Researcher: The starting design is a nanobody against a glutaredoxin family protein from a Gammaproteobacteria bacterium.

Target: MPDIQIYSRPGCHMCEELIEEILPLVRGRAELEVLNIDTRQDWQEEYGTRVPVVEFDGRFICQHYLDRDALASVLDGIEG

Starting nanobody: QVKLEESGGGLVQAGGSLRLSCAASGSTSSIYYIGWFRQAPGKEREFVADILWSTDEAYYADSVKGRFTIYRDNYKNTVYLQMNSLKPEDTAVYYCNAFVLKELEHYWGQGTQVTVSS

Predicted starting complex, target first:
């Protein structure tokens, strides 16, 4: 199961920018999954006005813009 | 719109080497990253390595770091995984995966079997 989930949608420029920023920070440290909310109605309802949304193991980290400090705390916690 | 074709799998002795190939065709300019996952029987598929299409920056799982190298051919839309110092634990079906960021789509190959005997 991937550690980090990014809820996103096609055509979302903020989503693309966040994904480009976060990918090099998490590769090699945690598994990341980018999710297309337009493939499921429940994701559209939950995340449609909030994308991009970053969660760790189902728990909220940040939305719209990457919170690097919050991400760093989560990644450091994986090591212990 | 992206098609991936793996090759290069086979049977090899522990300590040996293999090189996997993944040939990409179709809308290959849209690829954001491309790389390899593997799946052993009864286990979840796991990340092995990938490479950013535009920069050739490579990333590796800890279990393969120092033993495997991912790289692109300048002349072809082909990504290679050079696997050295192979261990029985590396036995799996290896899948090529390409991610197209603008579509949020993953494309997968059919898989190629790698078997490392002791």

How does it sit?

Modeller: All structures and outcomes here come from computation, and none has been measured. Numbering is sequential along each chain, with no antibody scheme.

In CDR1, Y32 rests against target E20 and L23, and Y33 against L23 and R27. In CDR2, D50 forms a salt bridge with target R27, while Y59 lies on P24 and R27. In CDR3, F99 touches target V34, L101 covers the helical E16, I19 and E20, K102 pairs with E16, and L104 nestles among S8, R9, P10, V34 and N36.

Researcher: What does S54K+H106Y, in CDR2 and CDR3, do to the nanobody?

Modeller: It is predicted to stabilize the complex greatly and becomes the baseline. H106 has no lasting contact, whereas Y106 lies against target V34 and hydrogen-bonds to its backbone. Position 54 makes no steady contact either way. Framework F47 gains packing on target R27 and a backbone hydrogen bond to E31, and K102 adds packing on E16, though Y32 loses L23. Tyrosine's reach to the target strand is a plausible cause, but this step cannot separate the mutations.

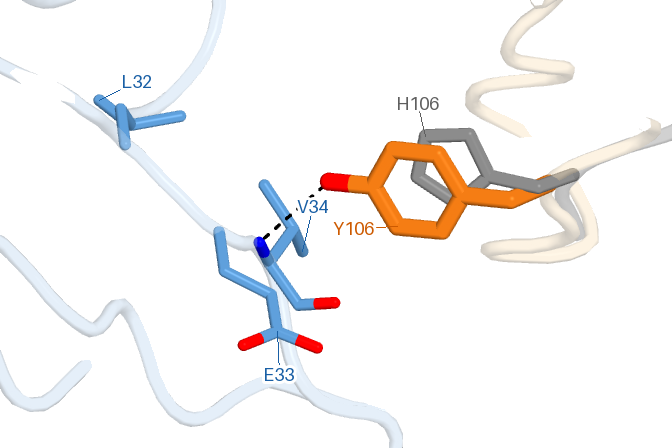
H106Y beside target L32, E33 and V34, with the old side chain gray, the new one orange and target residues blue. Here and below, any dashes link polar atoms that lie close in one sampled model; the description keeps to bonds found in a majority of the models.

Researcher: What about E103T, in CDR3?

Modeller: The prediction is a more stable complex, so T103 joins the baseline. Glutamate and threonine both only graze target P10 and N36, so contacts don't explain the gain. Shedding a negative charge near an acidic target may help.

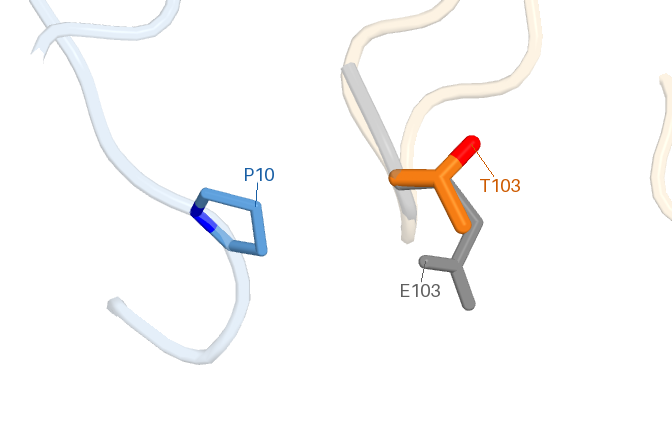
E103T near target P10.

Researcher: And L101E+Y106L, both in CDR3?

Modeller: That pair is predicted to destabilize the complex severely, and no reliable pose emerges. Glutamate would replace leucine's hydrophobic contact with target I19 and bring a negative charge beside E16 and E20. Leucine at 106 has no side-chain group to hydrogen-bond with the V34 backbone. Either could be costly.

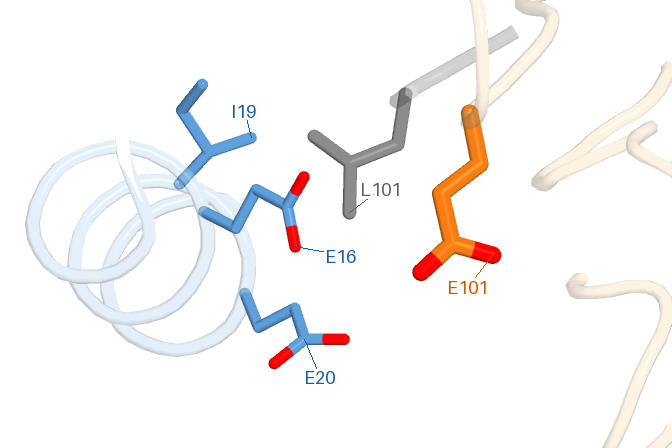
L101E overlaid on the earlier pose, with target E16, I19 and E20.

Researcher: How does Y32F+L52K+Y106M fare, with a mutation in each CDR?

Modeller: The complex is predicted to be much less stable. F32 keeps the contact with target E20 and adds L23, while K52 loses leucine's faint touch on L23. M106 gives up the hydrogen bond to target V34, and F47's backbone bond to E31 goes too. Weaker attachment along that strand may be responsible, though no mutation is isolated.

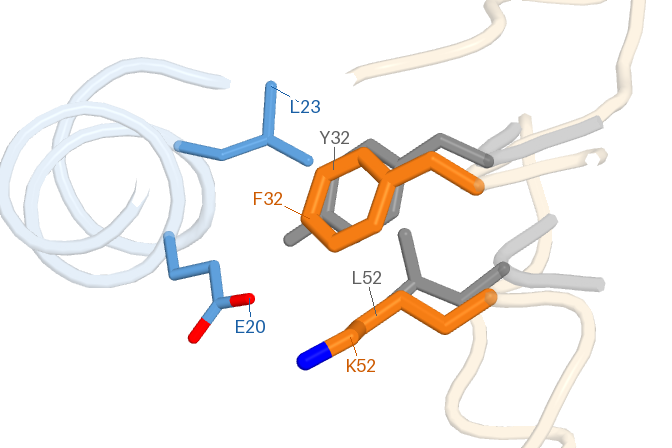
Y32F and L52K with target E20 and L23.

Researcher: What happens with D50G+L104N+Y106L?

Modeller: Strong destabilization is predicted, with the nanobody's placement left uncertain. Glycine removes the salt bridge to target R27, asparagine puts a polar amide where leucine meets P10 and V34, and leucine cannot reproduce tyrosine's hydrogen bond. Their separate costs are unknown.

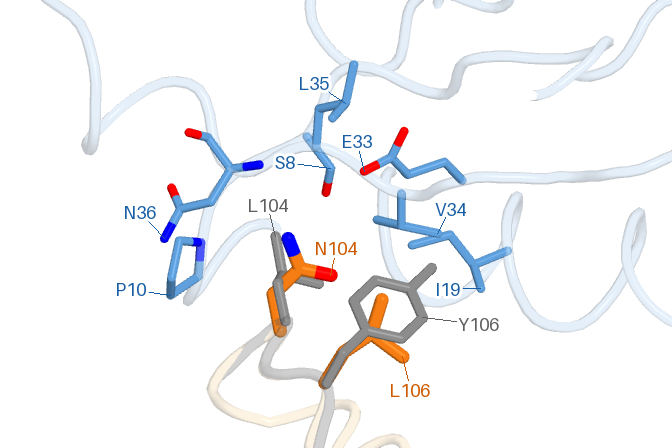
L104N and Y106L superimposed on the earlier pose, with target residues including P10, V34 and N36.

Researcher: And Y106W by itself?

Modeller: It is predicted to destabilize the complex substantially. Tryptophan retains a hydrogen bond to the target's V34 backbone and packs against that residue, so the contacts don't account for the loss. Perhaps the larger ring fits only with strain.

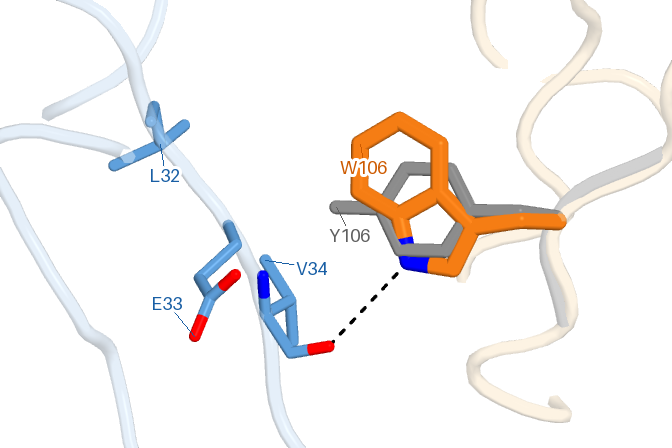
Y106W beside target L32, E33 and V34.

Researcher: What comes of Y32N+Y59F+F99P?

Modeller: Predicted stability falls sharply, and there is no dependable pose. In the baseline, Y32 lies on target E20, Y59 on P24 and R27, and F99 on V34. Asparagine and proline each remove an aromatic ring, and proline also constrains the CDR3 backbone. Y59F removes only a hydroxyl, but cannot be judged in this company.

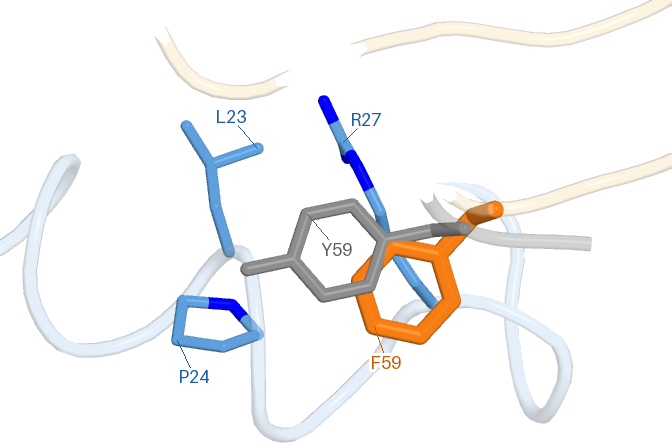
Y59F with target L23, P24 and R27.

Researcher: How about D50S+K102S+Y106R?

Modeller: This step is predicted to leave the complex far less stable, without a trustworthy arrangement. The serines cannot form the salt bridges that D50 makes with target R27 and K102 with target E16. Arginine can donate hydrogen bonds, but it is a flexible, charged substitute for tyrosine at V34. Any of these could contribute.

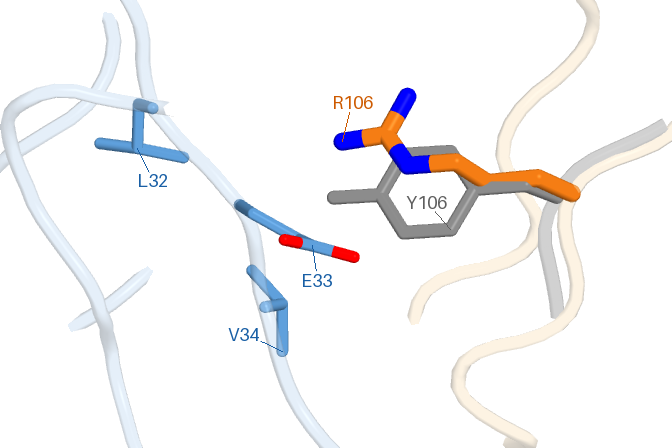
Y106R placed on the earlier pose, beside target L32, E33 and V34.

Researcher: What does F99M do alone, in CDR3?

Modeller: It is predicted to destabilize the complex. Methionine still touches target V34, but the nanobody's L104 loses its contact with target P10. The rigid phenyl ring may support the loop's shape better than a flexible chain does.

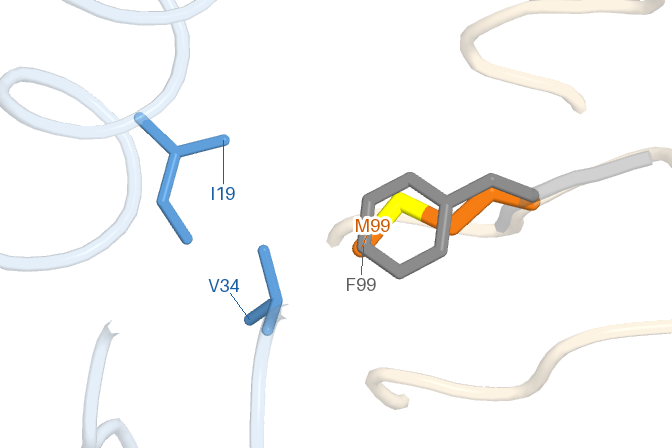
F99M with target I19 and V34.

Researcher: And Y106F?

Modeller: A large loss of stability is predicted. Phenylalanine packs against target V34, but the hydrogen bond to its backbone disappears. Since only the hydroxyl is removed, that group probably matters, and a ring alone seems insufficient.

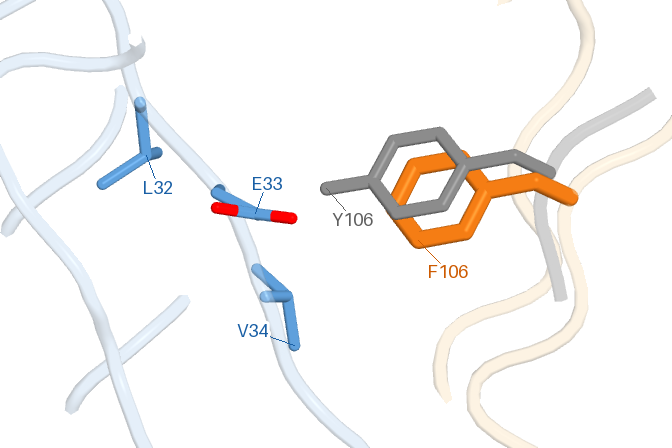
Y106F next to target L32, E33 and V34.

Researcher: Where does Y32I+D50N+L104I lead?

Modeller: To a heavily destabilized complex, by prediction. I32 leaves target E20 and merely brushes L23. Neutral N50 loses both the salt bridge and the packing with target R27. Y33 also loses its packing and a hydrogen bond there, and F47 its bond to E31. I104 keeps leucine's contacts and adds target L35. That suggests trouble around R27, though the mutations cannot be ranked.

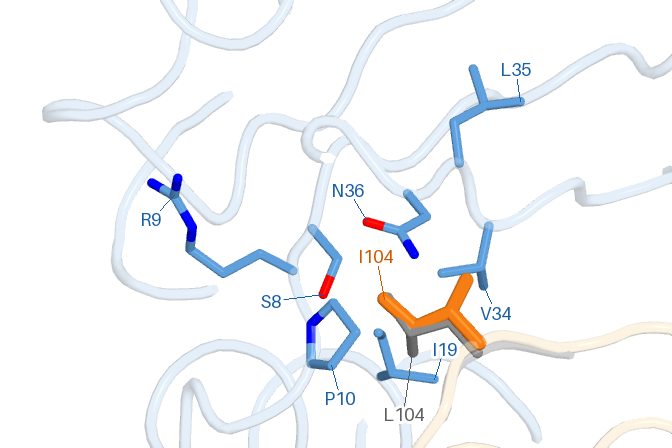
L104I among target residues including P10, V34, L35 and N36.

Researcher: What if Y106H restores the starting residue?

Modeller: The reversal is predicted to destabilize the complex markedly. Histidine loses the bond to target V34 and finds no steady partner, perhaps because it is too short. Framework E44 gains contact with target M1, apparently without compensating. This isolates position 106 and supports tyrosine's role in the first step's gain.

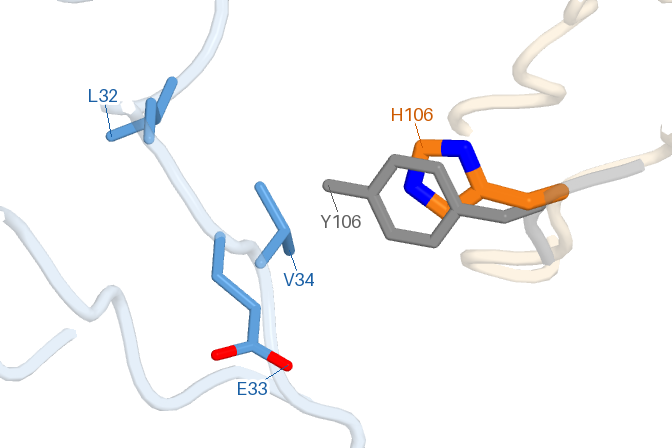
Y106H beside target L32, E33 and V34.

Researcher: What about F99I+T103M+L104W, all in CDR3?

Modeller: Together they are predicted to destabilize the complex greatly, and no convincing pose results. Isoleucine replaces the ring on target V34, methionine lengthens a residue that only skims P10 and N36, and tryptophan adds bulk where leucine sits between S8, P10 and V34. Crowding is possible but unproven.

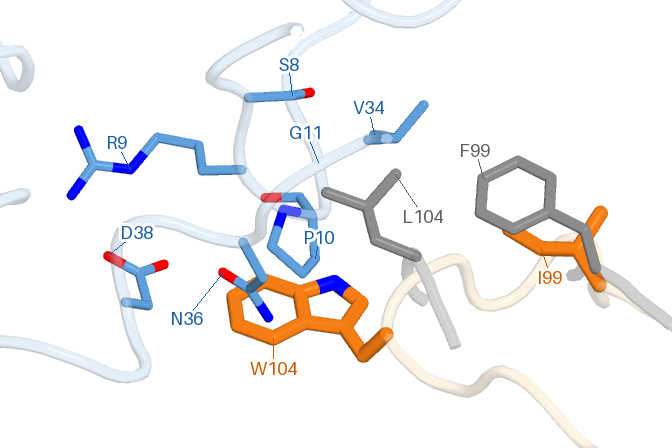
L104W and F99I overlaid on the earlier pose, with target residues including S8, P10, V34 and N36.

Researcher: And Y59R+L104S?

Modeller: Much lower stability is predicted, with the binding mode unresolved. Arginine would put a positive charge next to target R27, where tyrosine offers a flat ring. Serine would give up most of leucine's hydrophobic surface against target P10 and V34. Both are plausible liabilities.

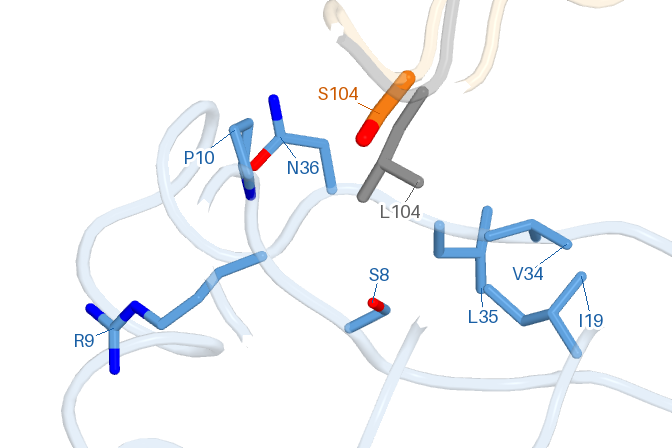
L104S set on the earlier pose, with target residues including P10, V34 and N36.

Researcher: What does T28V+D56G+A58K do, in CDR1 and CDR2?

Modeller: It is predicted to stabilize the complex, and all three mutations enter the baseline. None of these positions holds a steady target contact before or after, so the interface offers no direct explanation. Losing an aspartate and gaining a lysine might suit the acidic target, or loop shape might change.

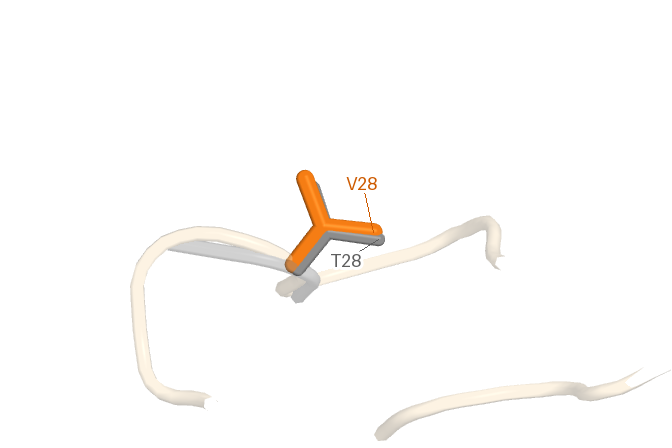
T28V, with no target residue close enough to be drawn.

Researcher: How does Y32F+K54D+K58A compare with that baseline?

Modeller: The complex is predicted to lose stability. F32 touches target E20 and L23 just as Y32 now does, and positions 54 and 58 still have no lasting partners. F47 loses a contact with target G28. The shift toward negative charge fits the electrostatic idea, but the missing hydroxyl could also matter.

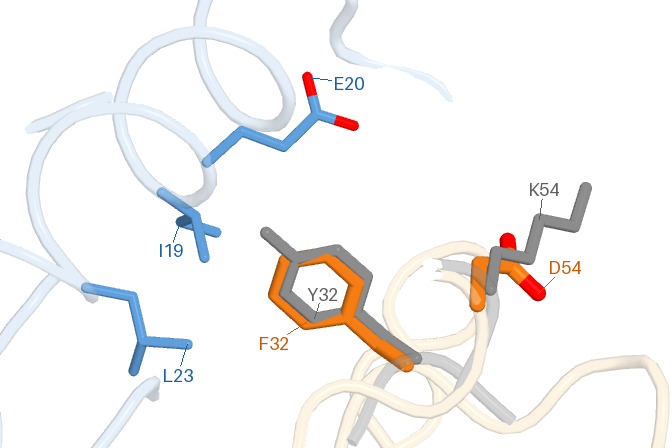
Y32F and K54D with target I19, E20 and L23.

Researcher: And Y59G, in CDR2?

Modeller: Pronounced destabilization is predicted. Tyrosine covers target P24 and R27, while glycine hardly reaches R27. Y33 and F47 also lose their contacts with that arginine, including Y33's hydrogen bond. The ring therefore seems to help hold the whole cluster around R27.

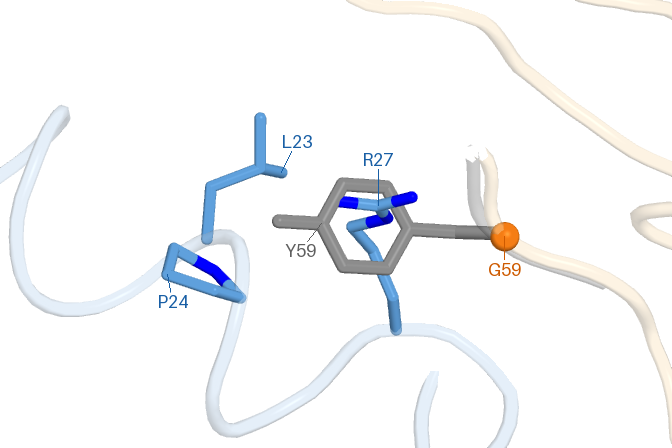
Y59G with target L23, P24 and R27.

Researcher: Which design comes out best overall?

Modeller: The one carrying T28V+S54K+D56G+A58K+E103T+H106Y. It is predicted to form a far more stable complex than the start, with a confidently modelled interface.

Final nanobody: QVKLEESGGGLVQAGGSLRLSCAASGSVSSIYYIGWFRQAPGKEREFVADILWKTGEKYYADSVKGRFTIYRDNYKNTVYLQMNSLKPEDTAVYYCNAFVLKTLEYYWGQGTQVTVSS

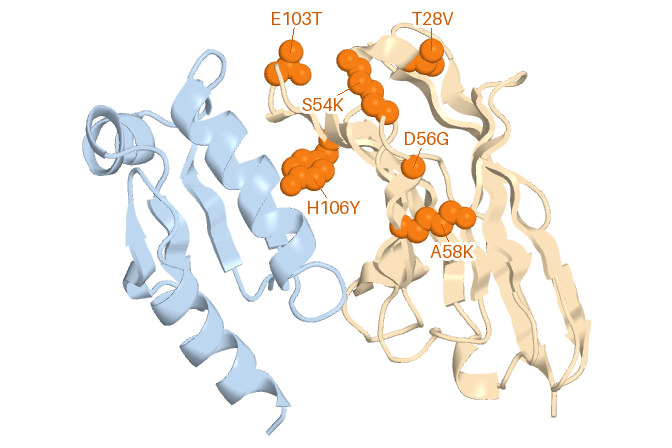
The whole final complex, with the target pale blue, the nanobody pale orange and side chains that differ from the start as orange spheres.

Researcher: So what does this target want from a binder?

Modeller: Along the target's strand, the predictions favor tyrosine at nanobody position 106, hydrogen-bonded to the V34 backbone. Phenylalanine, histidine and tryptophan each fall well short. They also prefer phenylalanine to methionine at 99, against V34.

Around target R27, they favor the aromatic Y59, alongside Y33, F47 and the acidic D50. Elsewhere, the best design keeps Y32 on target E20 and L23, hydrophobic L101 on I19, positive K102 at E16, and L104 between P10 and V34. Its framework adds hydrogen bonds from F47 to target E31 and from E44 to M1. Support for Y32, D50, L101, K102 and L104 comes from combined mutations, and Y33, F47 and E44 are never varied, so their requirements are less certain.

The predictions argue against replacing Y106 or stripping the ring from 59 and, more tentatively, against breaking the salt bridges or making the leucines polar. At the periphery they favor threonine over glutamate at 103, and lean toward less negative charge generally.